Antibody swaps against a Niallia DNA-binding protein

The target is a DNA-binding protein from Niallia: MENQIKIICPIDCGNAPKKQVLKEVCMAFALKEITSILEELADNITWNNIGQTSISGKEQVKQALIDDHTDQPTEIHIETIITHGNTGFVNGMVLMKNHHNYAFCHVYQFTSAGKKGKIKEITSYIIKLI

The starting Fv, with heavy (HC) and light (LC) chains each numbered sequentially: VH: QVQLQQSGPGLVKPSGTLSLTCAVSGASVSNVLHWSWVRQSPGRGLEWIGGIQYGGNIYYSPSLKSRVTMSVDQPKNQFSLHLTSVTAADTAVYYCARLTFRYAYWGQGTLVTVSS VL: DIQLTQSPSSLSVSVGDRVTITCRASQAIDINLAWYQQKPGKAPKLLLYAVDALQSGVPSRFSGSGSGTDFTLTISSLQPEDFATYYCQHKNNRVFFGGGTKVEIK

The two are predicted to dock like this:
Amino acid sequence: MENQIKIICPIDCGNAPKKQVLKEVCMAFALKEITSILEELADNITWNNIGQTSISGKEQVKQALIDDHTDQPTEIHIETIITHGNTGFVNGMVLMKNHHNYAFCHVYQFTSAGKKGKIKEITSYIIKLI
Amino acid sequence: QVQLQQSGPGLVKPSGTLSLTCAVSGASVSNVLHWSWVRQSPGRGLEWIGGIQYGGNIYYSPSLKSRVTMSVDQPKNQFSLHLTSVTAADTAVYYCARLTFRYAYWGQGTLVTVSS
Amino acid sequence: DIQLTQSPSSLSVSVGDRVTITCRASQAIDINLAWYQQKPGKAPKLLLYAVDALQSGVPSRFSGSGSGTDFTLTISSLQPEDFATYYCQHKNNRVFFGGGTKVEIK
Repeated sequence: MENQIKIICPIDCGNAPKKQVLKEVCMAFALKEITSILEELADNITWNNIGQTSISGKEQVKQALIDDHTDQPTEIHIETIITHGNTGFVNGMVLMKNHHNYAFCHVYQFTSAGKKGKIKEITSYIIKLI
Repeated sequence: QVQLQQSGPGLVKPSGTLSLTCAVSGASVSNVLHWSWVRQSPGRGLEWIGGIQYGGNIYYSPSLKSRVTMSVDQPKNQFSLHLTSVTAADTAVYYCARLTFRYAYWGQGTLVTVSS
Repeated sequence: DIQLTQSPSSLSVSVGDRVTITCRASQAIDINLAWYQQKPGKAPKLLLYAVDALQSGVPSRFSGSGSGTDFTLTISSLQPEDFATYYCQHKNNRVFFGGGTKVEIK
């Protein structure tokens, strides 16, 4: 079935410019929408997947996302989005079709505090759920 | 970069079906998620018809919902619009678009005339 | 459902004039308010997003303001290339456009 994916997000998760960006980036990560992610990245992006890998450069992030063969989500739950200055935070959980569900926390650094800032650093904590 | 190329007939008979296709390059239509159709007729300005949002969820304009269908052809990397039971009021320029929070990408536009 | 009402529907103005266009939402909306410029025969062009953020390549004579239900696009000194139709837009899971404001040469 061409099933729609259930998305749960607090009412206030898009009530600021950076929160709207992070909501869309978080969705794009779970859905493997590479274009939406890359549009928001600075050229000198670093992605620190804690306990696993560290990736530098926009092209290297693109390739890592292409090589990611994890299963398809059925639900994406965003619990909290917080932004302050050039820093952002998103946590939540993803329910997977194969039941290998996970919780996540992503910490973001932007190039500036302004509305035009791009993401220059991502630190990810991804925890498998039993 | 994302590029959108439209195709489809520019003339449709009354009570027929208007059918348009948008070919996407630079992005995947599968699991992707801000594809829209927008039309523009004299006297109505820009009118959003419908769109594919997060997780492939499709939303339609309430005023057109009973007559509109959108679909995705993943192998061809295309998405399509079908509008049934057309009348002269459906004569418009039709655009496919990707409309995100801070970016907009538009197809070239297709004039569709509903005429006997 | 959200309705966006633009005013005026048209303006006759001269180069150098200050132009103000308003957009009123039928209910309070968040920061997802954008402005588009459209010239005849062309697709709309995004000018501003998030109420007041200029898209890349948009001249600084364009500015936006507002909150809640009332939003404004201002052109501080109209240039010849600014004669066009302007639309406001709000987006959530659906997309809503204002009725447009045609800015014409006097």

Every structure and outcome here is a computed prediction, not a laboratory measurement.

1. Problem: How do HC S28->G and LC L54->D affect binding? Solution: Favourably; predicted binding improves, and this variant becomes the parent sequence. LC L54 offers target K116 a backbone hydrogen bond, whereas aspartate lies against it and forms a salt bridge. HC position 28 has no lasting contact either way, so charge pairing is the likelier cause, though nearby HC contacts also rearrange.

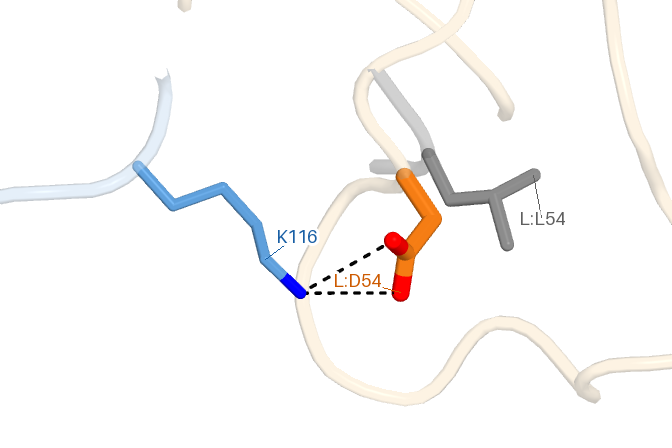
LC L54->D beside target K116, with the old side chain gray, the new one orange and target residues blue. Throughout, dashed lines are the polar contacts of just the one model drawn; the description keeps to bonds found in a majority of the models.

2. Problem: Which way do HC S30->T and HC Y54->R shift affinity? Solution: Downward; predicted affinity drops steeply. HC position 30 loses its hydrogen bond to target T35. Arginine replaces tyrosine's hydrogen bonds to target Q20 and E24 with salt bridges to E24 and E33, but the antibody shifts, and the new pairs apparently cannot compensate.

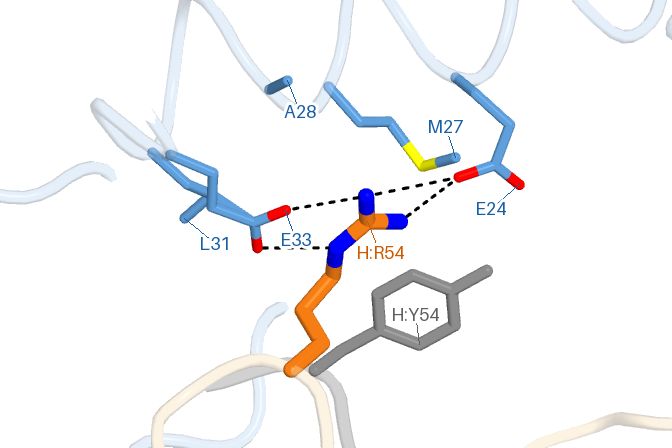
HC Y54->R near target E24, M27 and E33, with the old binder overlaid on the new pose.

3. Problem: What do HC Y54->F and HC Y103->H do to the bound state? Solution: It is predicted to be stabilised, and both swaps are kept. Phenylalanine gives up the hydrogen bonds to target Q20 and E24 and rests against K23 and M27. Histidine stays against target E39, trading a bond to its backbone for one to E40. A small polar ring plausibly suits this acidic pair.

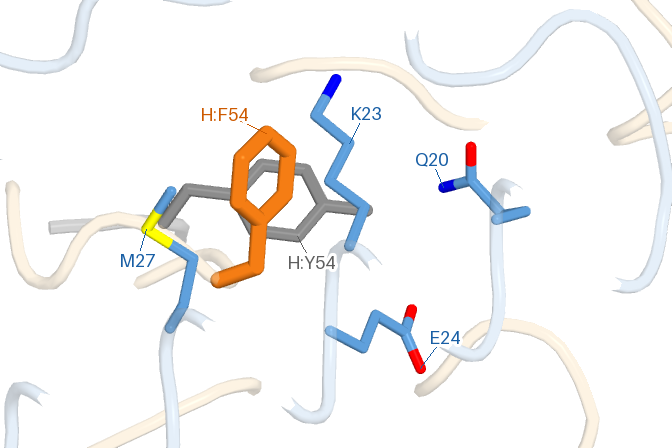
HC Y54->F with target Q20, K23, E24 and M27.

4. Problem: Should we worry about HC G55->L and HC I58->R? Solution: Yes, binding is predicted to worsen greatly. Glycine only skims target I5, I7 and L31, while leucine presses on I7. Arginine loses isoleucine's packing against target M1. Crowding or that lost packing could be responsible.

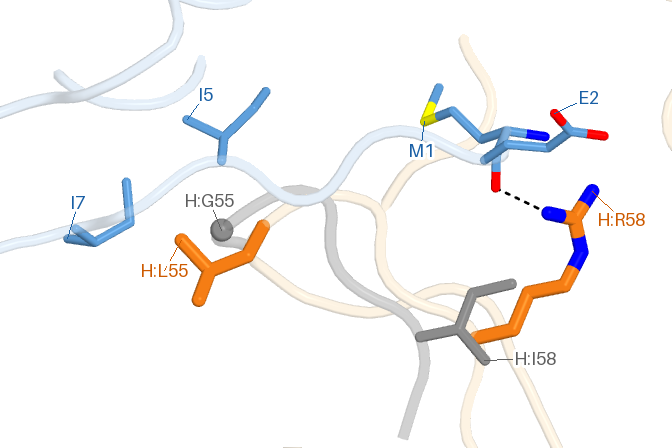
HC G55->L and HC I58->R with target M1, E2, I5 and I7.

5. Problem: Do HC F54->Y and HC H103->F compromise binding relative to the parent sequence? Solution: Yes, severely, in the prediction. Tyrosine keeps target M27 and exchanges K23 for I7. Phenylalanine still meets target E39 but cannot make histidine's hydrogen bond to E40, which may be the larger loss.

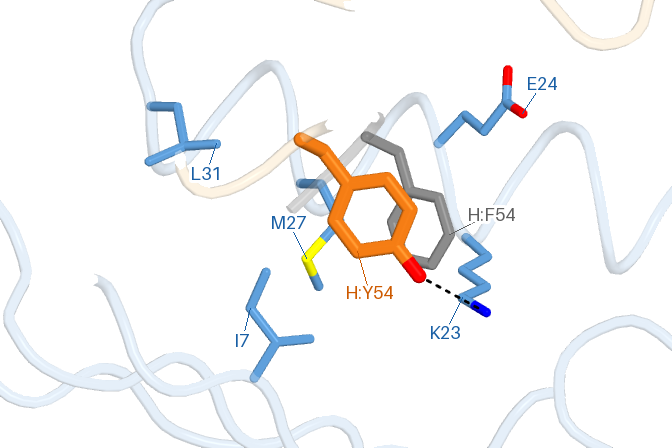
HC F54->Y with target I7, K23 and M27.

6. Problem: What is the effect of HC I58->D and HC Y105->D? Solution: Neutral; predicted binding is about the same, so the parent sequence stays. HC position 58 leaves target M1 and just grazes Q4. HC D105 puts a negative charge near target E39, which tyrosine only brushes. New hydrogen bonds from the first HC loop to target T35 and Q72 may offset that repulsion.

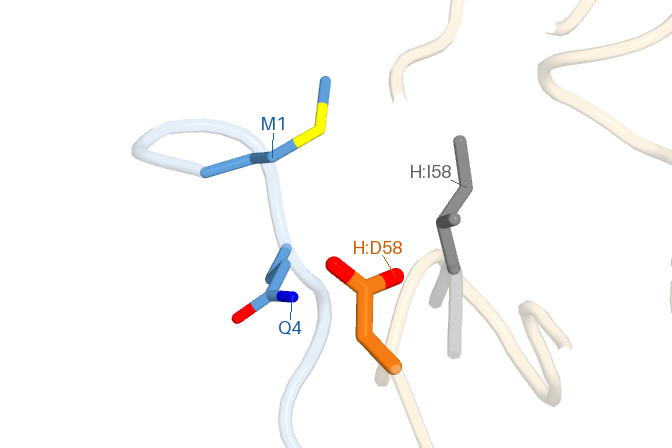
HC I58->D with target M1 and Q4.

7. Problem: Where does affinity go with HC H103->F and LC I31->D? Solution: It is expected to fall sharply. No reliable pose emerges, so the new contacts are unknown. The swaps remove histidine's bond to target E40 and put a charge where isoleucine covers nonpolar target A16 and P17; either could hurt.

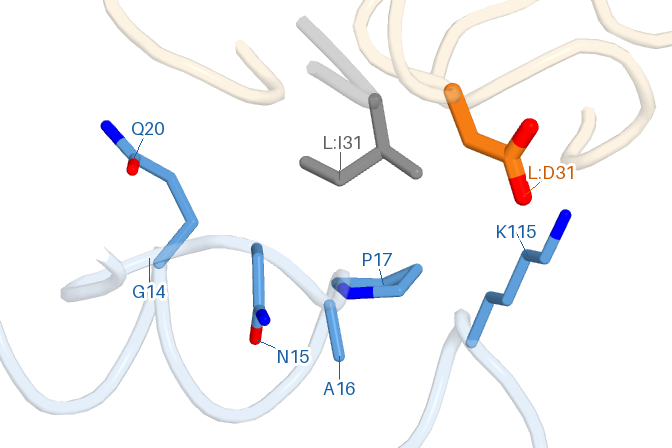
LC I31->D with target A16, P17 and their neighbours.

8. Problem: How does the bound state respond to HC F54->Y and LC I31->G? Solution: Its modelled stability is essentially unaltered, and neither swap is kept. Tyrosine retains target K23 and M27, adding I7 and a hydrogen bond to K23. Glycine abandons target A16 and P17. Unless these effects cancel, both swaps are tolerated, which points to HC H103->F as the trouble in variant 5.

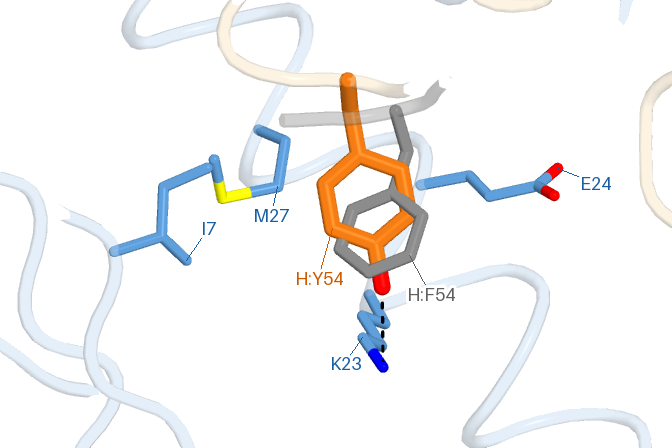
HC F54->Y with target I7, K23, E24 and M27.

9. Problem: Are HC S30->R and HC T100->S cause for concern? Solution: No, they are predicted to enhance binding, and both join the parent sequence. Where HC S30 hardly reaches target E33, arginine lies along K32 and bonds backbone to backbone with I34. HC V32 also gains a backbone hydrogen bond to target E33. HC position 100 stays marginal, suggesting that the gain comes from a better seated first HC loop.

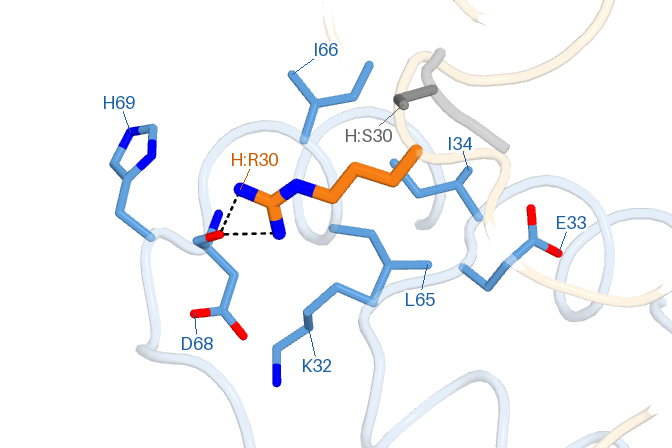
HC S30->R with target K32, E33, I34 and nearby residues.

10. Problem: Is binding compromised by HC G56->H and HC R102->H? Solution: Yes, the prediction is far worse, with no dependable pose. In the parent sequence, HC R102 touches target V21, pairs with E40 and bonds to the backbones of K115 and G117. Histidine, shorter and mostly neutral, probably cannot do all that. Added bulk at HC position 56, near target L31, may contribute.

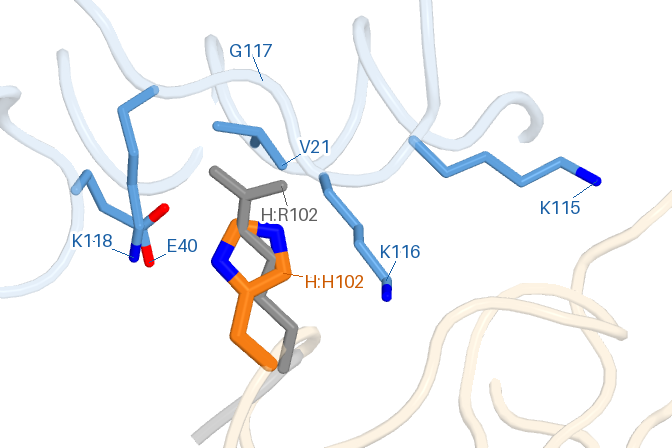
HC R102->H with target V21, E40, K115 and G117.

11. Problem: How would you characterise LC Y49->D with LC A53->Q? Solution: Unfavourable; predicted binding suffers badly, and the antibody's placement is uncertain. Both original residues hold target K115, the framework tyrosine by bonding to its backbone and the alanine by packing. An acid near lysine sounds attractive, but aspartate may lack the reach, and glutamine may lack room.

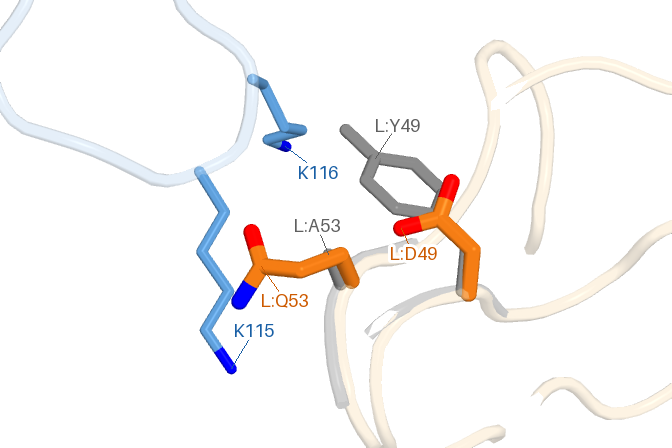
LC Y49->D and LC A53->Q near target K115 and K116, with the variant overlaid on the earlier pose.

12. Problem: In which direction do HC N31->Y and HC R98->I move affinity? Solution: Far downward, by prediction. Tyrosine loses asparagine's hydrogen bond to target T35, and isoleucine loses arginine's salt bridge to E33 and contact with T35. Neighbouring backbone bonds go too, suggesting that this polar patch is poorly served by greasier partners.

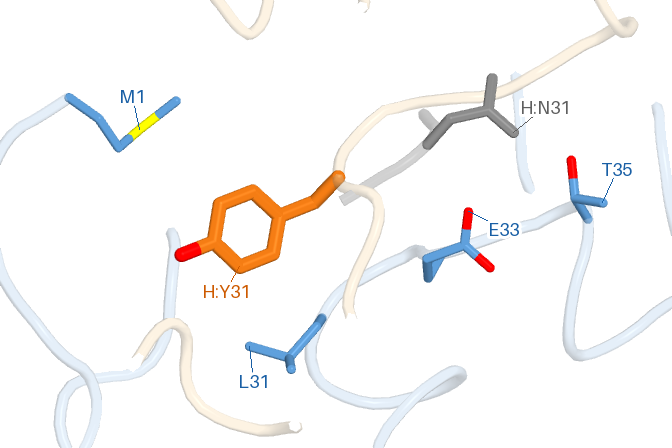
HC N31->Y with target M1, L31, E33 and T35.

13. Problem: What impact do HC V32->N and HC H103->K have on the bound state? Solution: It is strongly destabilised in the model. The pose changes, and HC position 32 leaves target E33 for I7 and M27. Lysine still touches target E39 but makes neither of histidine's hydrogen bonds, to the E39 backbone and E40, so positive charge alone seems insufficient.

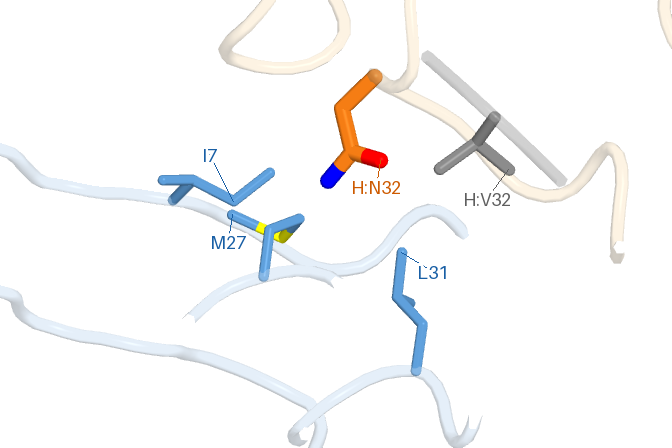
HC V32->N near target I7, M27 and L31, with the old binder overlaid on the new pose.

14. Problem: Should HC G55->Y and HC F101->L worry us? Solution: Yes, much weaker binding is predicted, without a trustworthy pose. HC F101 covers target P17, Q20 and V21, a surface leucine may fill poorly. Tyrosine adds bulk at HC position 55, as leucine does in variant 4, but neither variant isolates that change.

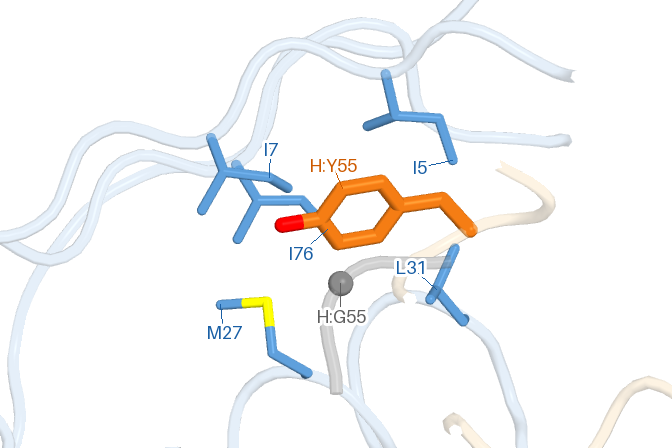
HC G55->Y near target I5, I7, M27 and L31, with the variant overlaid on the earlier pose.

15. Problem: Do HC N31->D and HC L33->P cost any binding? Solution: Yes, the computed loss is large. Leucine nestles among target M27, A28, L31 and E33, whereas proline scarcely reaches E33 and S36. In the shifted pose, aspartate replaces asparagine's bond to target T35 with backbone bonds to T35 and S36. Lost hydrophobic packing and a constrained loop are plausible causes.

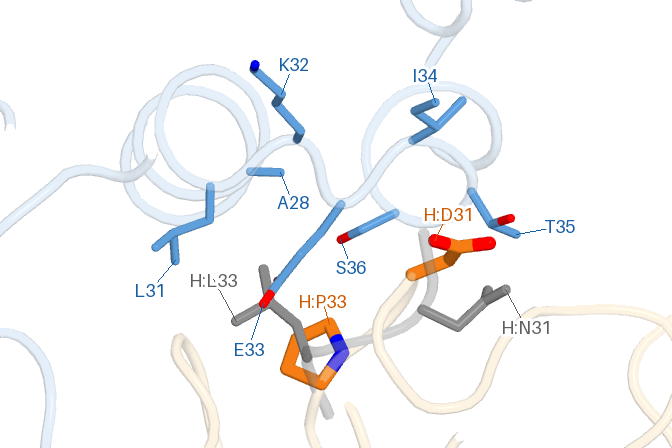
HC N31->D and HC L33->P with target A28, L31, E33, T35 and S36.

16. Problem: How does binding fare with HC N31->S and HC H103->Y? Solution: Unfavourably; it is predicted to suffer greatly. HC position 31 trades its bond to target T35 for a backbone bond to I34, while HC R30 and HC V32 lose their backbone bonds. Tyrosine keeps target E39 but drops the bond to E40. Either disruption could matter.

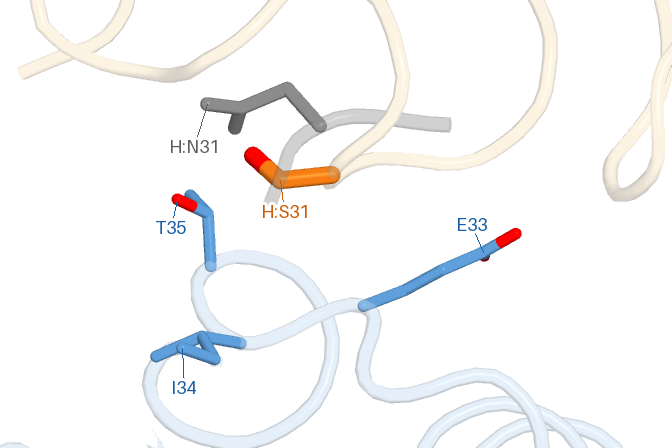
HC N31->S with target E33, I34 and T35.

The best design is variant 9, predicted to bind far better than the start, with a confidently modelled interface. It carries HC S28->G, HC S30->R, HC Y54->F, HC T100->S, HC Y103->H and LC L54->D.

Its sequence is: VH: QVQLQQSGPGLVKPSGTLSLTCAVSGAGVRNVLHWSWVRQSPGRGLEWIGGIQFGGNIYYSPSLKSRVTMSVDQPKNQFSLHLTSVTAADTAVYYCARLSFRHAYWGQGTLVTVSS VL: DIQLTQSPSSLSVSVGDRVTITCRASQAIDINLAWYQQKPGKAPKLLLYAVDADQSGVPSRFSGSGSGTDFTLTISSLQPEDFATYYCQHKNNRVFFGGGTKVEIK

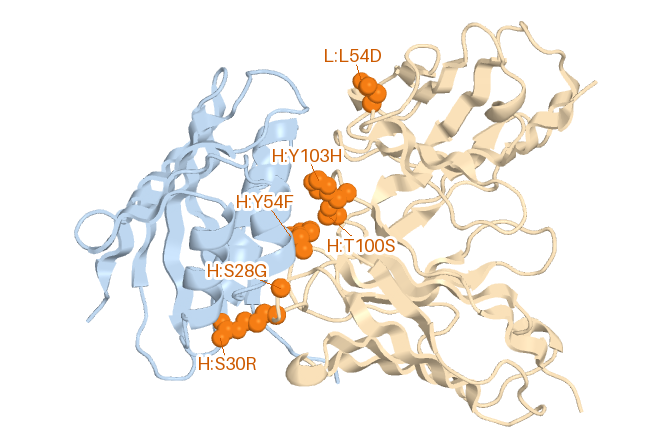
The final complex, with the target pale blue, the binder pale orange and side chains that differ from the start as orange spheres.

So what does this target want? Because the swaps come in pairs, single-residue preferences remain inferences. Opposite target E33, E39 and E40, the predictions favour hydrogen-bond donors of suitable reach: HC R98, HC R102 and HC H103. Opposite target K115 and K116, they favour the acids LC D52 and LC D54, supported by LC Y49 and a small LC A53.

They also favour nonpolar packing, with HC L33 and an aromatic HC position 54 around target M27, and HC F101 over target P17 and V21. HC R30, HC N31 and HC V32 fasten their loop along target K32 to T35. The predictions argue against disturbing that loop, enlarging HC G55, replacing HC H103, or placing charge at HC position 54 or LC position 31.